# Fitting a helical minibinder to a discoidin-like domain

A phenylalanine in a short loop between two strands marks this site on the F5/8 type C domain of mouse EGF-like repeat and discoidin I-like domain-containing protein 3.

Target: CSEPLGMKSGHIQDYQITASSVFRTLNMDMFTWEPRKARLDKQGKVNAWTSGHNDQSQWLQVDLLVPTKVTGIITQGAKDFGHVQFVGSYKLAYSNDGEHWMVHQDEKQRKDKVFQGNFDNDTHRKNVIDPPIYARFIRILPWSWYGRITLRSELLGC

Starting binder, 66 residues: QKYQQAQEEFEKDQKKFEKALLRAIQQAEKAKGRPLTPAELEAAYEAVSDEFEKIFEKDFEEYLNQ

All structures and outcomes here are model predictions, untested by experiment. Each candidate is compared with the parent, the best design so far, and its mutations are carried forward only where stated. Residues belong to the binder unless marked as the target's.

## The ends and middle of the helical face

Q: Is the Q7Y/D59L candidate predicted to bind more tightly than the parent?

A: No, about as tightly. On helix 1, Y7 trades glutamine's hydrogen bond to the target's G147 backbone for packing against target N54. On helix 2, D59 only grazes target Y146, whereas L59 meets target H83. Gains and losses may cancel.

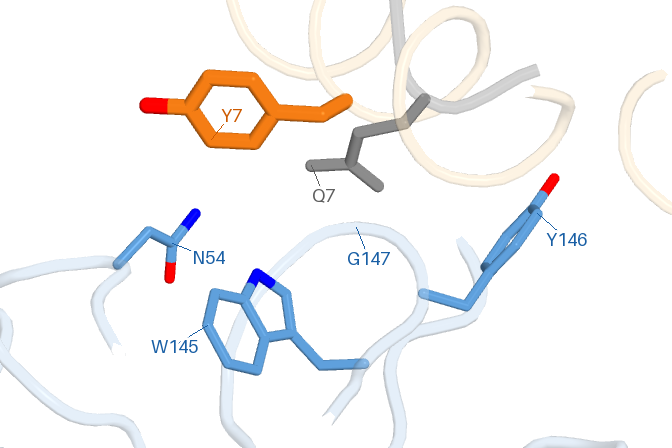
Q7Y near target N54, W145, Y146 and G147, with the old side chain gray, the new one orange and target residues blue. Only one of the repeated predictions is pictured each time, with dashes for its possible hydrogen bonds; only those that persist from model to model count as bonds in the text.

Q: I'm curious: does F17H/L21M leave the target more firmly bound in the model?

A: No, about as firmly. H17 largely loses phenylalanine's contact with target H83, and M21 keeps target L26 but releases target M30. New hydrogen bonds elsewhere may compensate.

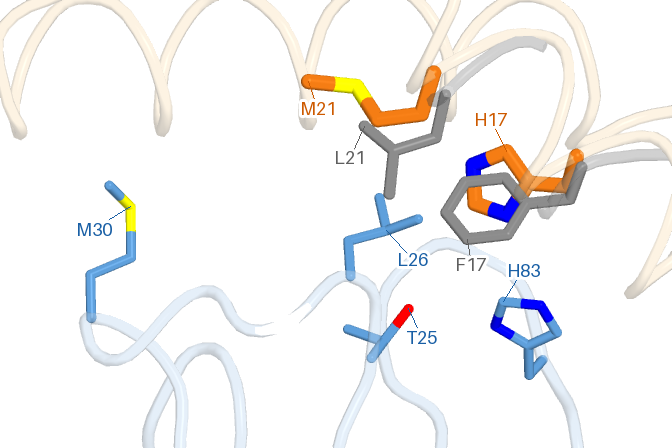
L21M and F17H beside target T25, L26, M30 and H83.

Q: Is predicted binding lower or higher after L41P/E42M?

A: Lower. L41 touches target M28 and M30, but P41 reaches only the latter. M42 keeps target F31 and adds target F81, while E46 loses its salt bridge to target K45. Proline, lacking a backbone NH, may unsettle helix 2, though neither mutation is tested alone.

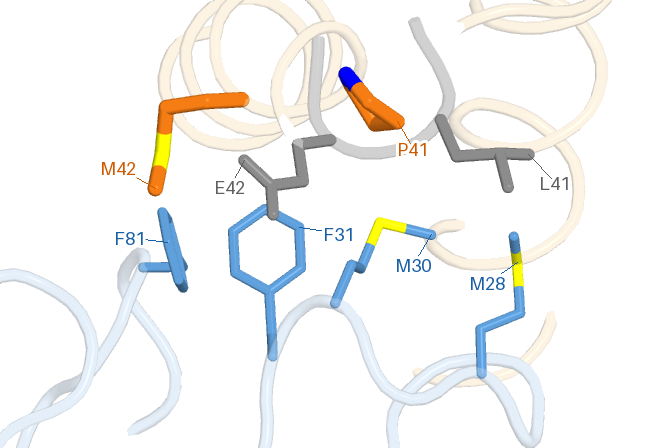
E42M and L41P with target M28, M30, F31 and F81.

Q: Is the Q14Y/F56H candidate expected to bind more tightly than the parent?

A: No, about as tightly. Y14 exchanges a hydrogen bond to target H83 for bonds to target T25 and D80. H56 hydrogen-bonds to target H83, which F56 simply rests against. Losses elsewhere, including E18's salt bridge to target R148, may offset these gains.

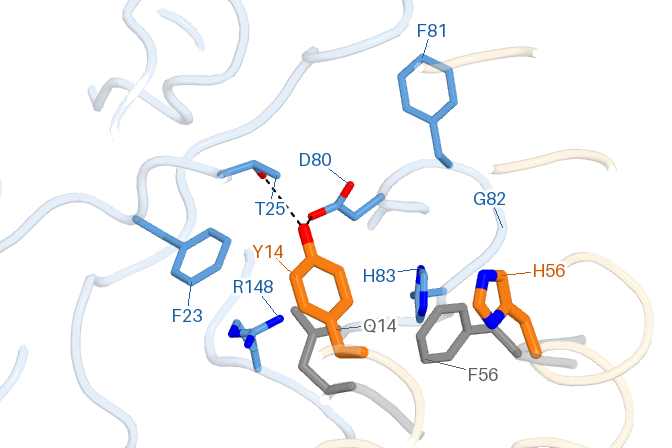
Q14Y and F56H among target F23, T25, D80, H83 and R148.

## The edges of the interface

Q: Does Q7E/P38D/D59I/F60Y leave the target more firmly held in the model?

A: Yes, more firmly, and this candidate becomes the parent. Position 7 moves its hydrogen bond from the target's G147 backbone to target N54, and D38 meets target M30 where proline had no lasting contact. I59 loses a faint touch on target Y146, and Y60 gives up phenylalanine's packing on target V84, F86, D120 and Y146. Elsewhere, D13 gains a hydrogen bond to target H83. The binder may be settling differently, but no single mutation can be credited.

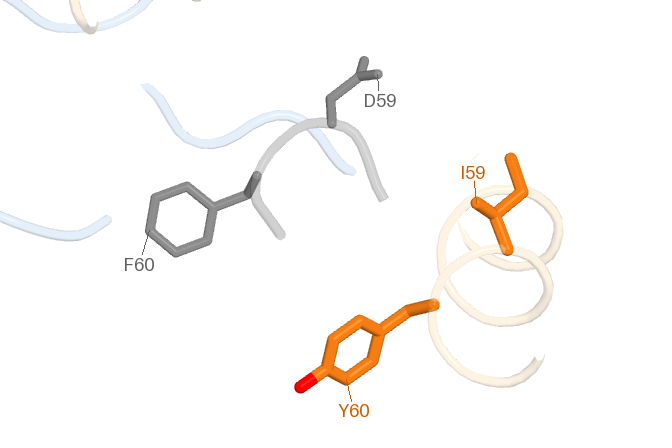
F60Y and D59I, with the old binder overlaid on the new pose and no target residue near enough to draw.

Q: Is computed binding lower or higher after E9Q/E11N/D38Y/E42I?

A: Lower. Positions 9 and 11 remain peripheral, Y38 keeps target M30, and I42 packs against target M30 and F31, which E42 only brushes. However, L22 loses target L26 and I25 loses target F31. Those losses, or the removal of four negative charges, may be responsible.

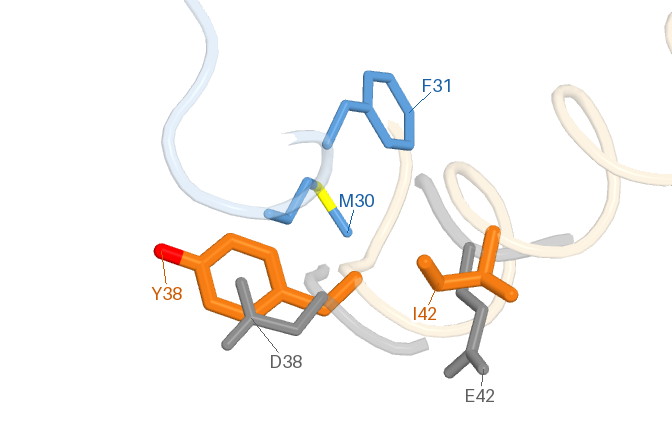
E42I and D38Y beside target M30 and F31.

Q: Is the E57G/Y63L candidate predicted to bind more tightly than the parent?

A: No, about as tightly. Neither original residue has a lasting target contact in this parent. G57 skims target G82 and L63 reaches target Y146, but Q14 loses its hydrogen bond to target R148, perhaps evening the balance.

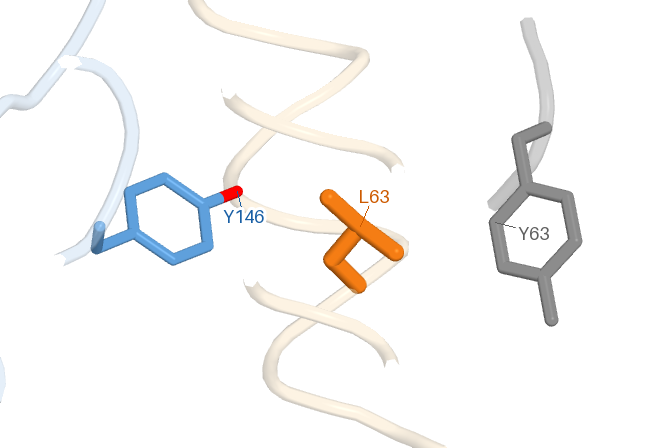
Y63L by target Y146, with the old binder overlaid on the new pose.

## Facing the target's F81 and M30 loops

Q: I wonder whether E9Q/F56Y gives a firmer predicted hold than the parent has.

A: No, about the same. Y56 lies against target F81, G82 and H83 just as phenylalanine does, suggesting that the ring does the same job with a hydroxyl added. Position 9 still only grazes target H83.

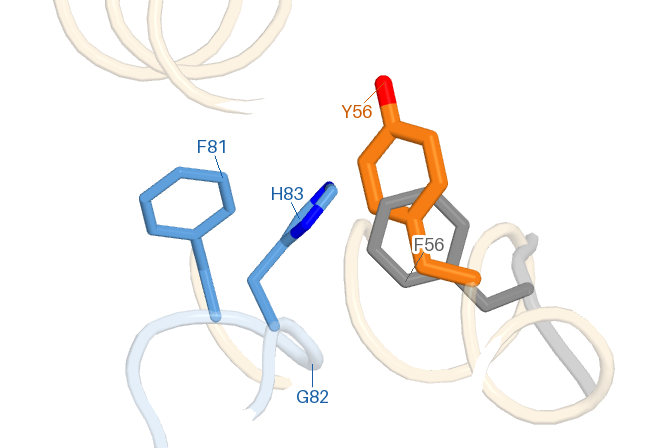
F56Y with target F81, G82 and H83.

Q: Is predicted binding lower or higher after E18S/L41Y?

A: Far lower. In the parent, E18 rests on target T25 and L26, and L41 on target M28 and F31. The candidate cannot be placed reliably, so its contacts are unknown. Serine may be too short, or tyrosine too bulky, for this loop.

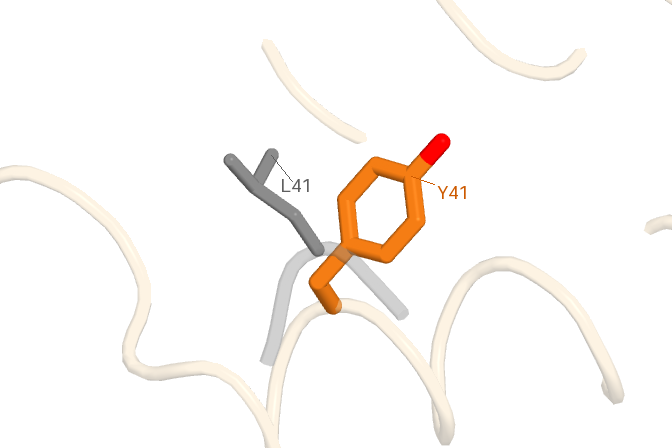
L41Y, with the old binder overlaid on the new pose and no target residue within drawing range.

Q: Is the F56Y/E57G candidate expected to bind more tightly than the parent?

A: Yes, far more tightly, and it becomes the parent. Y56 retains target F81, G82 and H83, while G57 replaces an unengaged glutamate and brushes target G82. The larger change is at Y60, which now packs against target F86, F119 and Y146. Each mutation has appeared with another partner without benefit, so together they may help helix 2 settle onto this aromatic patch.

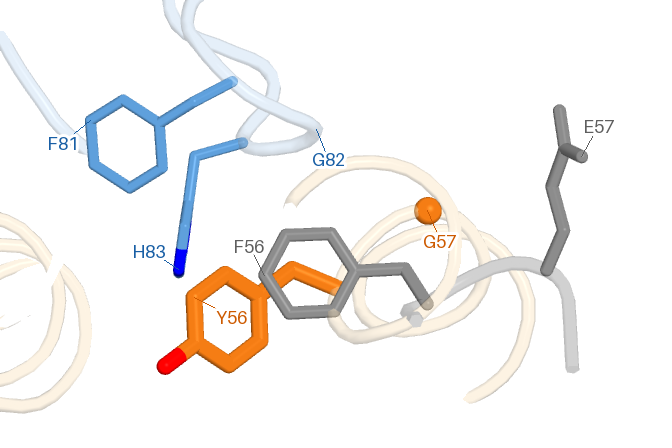
F56Y and E57G beside target F81, G82 and H83.

Q: Would you expect E9Q/E42M to leave the target more firmly bound?

A: Yes, more firmly in the model, and both mutations are carried forward. M42 packs against target M30 and F31, which glutamate hardly reaches; a flexible, nonpolar side chain plausibly suits that greasy pair. Position 9 stays at the fringe of target H83. The contacts point toward M42, though its effect is not isolated.

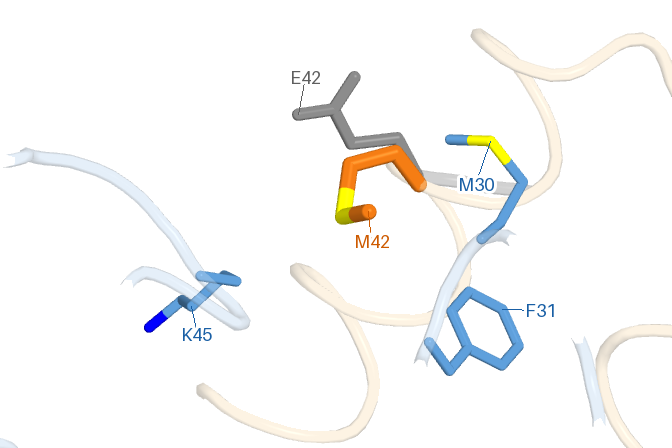
E42M with target M30, F31 and K45.

## Helix 1 and the center of the site

Q: Is computed binding lower or higher after Q14H/F52M?

A: Lower. H14 keeps target F23 and F81 but hydrogen-bonds to target T25 instead of target R148. M52 still touches target F81, now without an aromatic ring, and D13 loses its hydrogen bond to target H83. Either the altered polar network or the missing ring could matter.

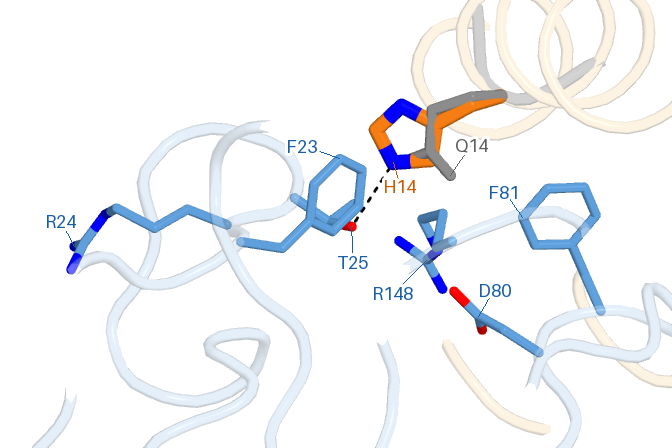
Q14H among target F23, T25, F81 and R148.

Q: Is the E7Q/F10Q candidate predicted to bind more tightly than the parent?

A: No, about as tightly. Q7 preserves glutamate's packing on target N54 and hydrogen bond to target W145, so the charge seems dispensable. Q10 loses target F81 but keeps target H83, G147 and R148, and a hydrogen bond to target Q85 may make up for the ring.

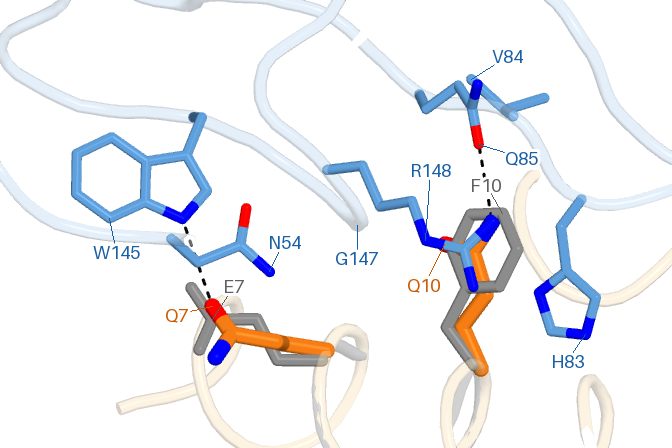
F10Q and E7Q with target N54, H83, Q85, W145, G147 and R148.

Q: I'm curious whether F10T/F17L leaves the target more firmly bound in the model.

A: No, far less firmly. T10 hydrogen-bonds to target H83 and still meets target R148, but loses target F81, Q85 and G147. L17, like F17, touches target F81, while Q14 and S49 lose contacts with that residue. Short, β-branched threonine may fill the space poorly and weaken the helix, although L17 may share the blame.

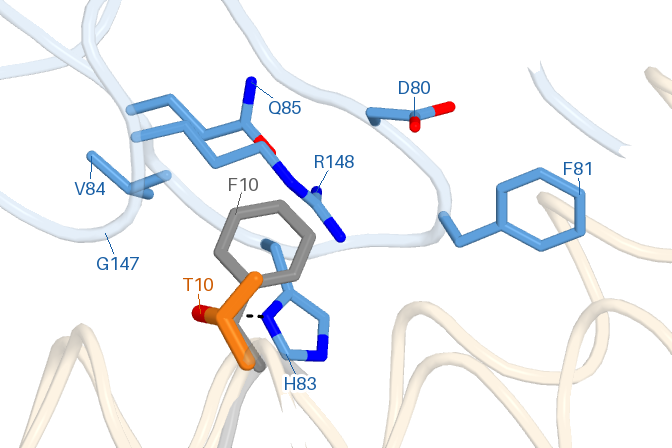
F10T among target F81, H83, Q85, G147 and R148.

## The whole interface

The best design carries Q7E, E9Q, P38D, E42M, F56Y, E57G, D59I and F60Y. It is predicted to bind far better than the start, with a confidently modelled interface.

Final binder: QKYQQAEEQFEKDQKKFEKALLRAIQQAEKAKGRPLTDAELMAAYEAVSDEFEKIYGKIYEEYLNQ

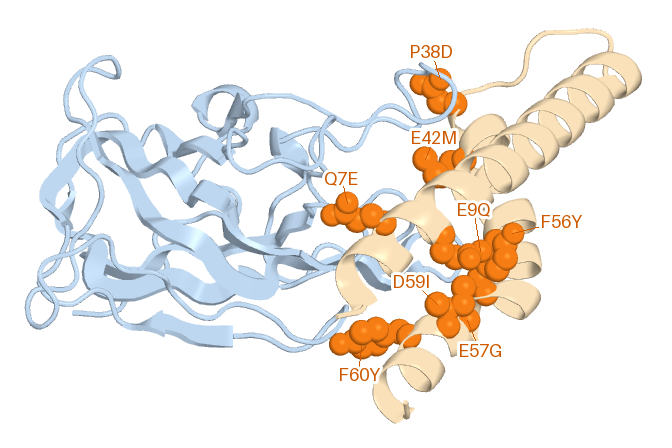
The final complex, with the target pale blue, the binder pale orange and side chains that differ from the start as orange spheres.

The predictions favor aromatic rings around target F81, supplied by F10, F17, F52 and Y56. Beside them, polar D13 and Q14 hydrogen-bond to target H83 and R148, respectively. Glutamines at 7 and 10 are tolerated together. The target's hydrophobic loop from L26 to F31 suits mostly nonpolar partners, namely L21, L22, I25, L41 and M42, along with the long side chain of E18. Y56 paired with G57 is favored, with Y60 lying on the target's F86, F119 and Y146 patch.

The disfavored changes all come from combined mutations, so each is a tentative warning: threonine at 10 with leucine at 17, histidine at 14 with methionine at 52, serine at 18 with tyrosine at 41, proline at 41, and stripping several acidic residues from the edges at once.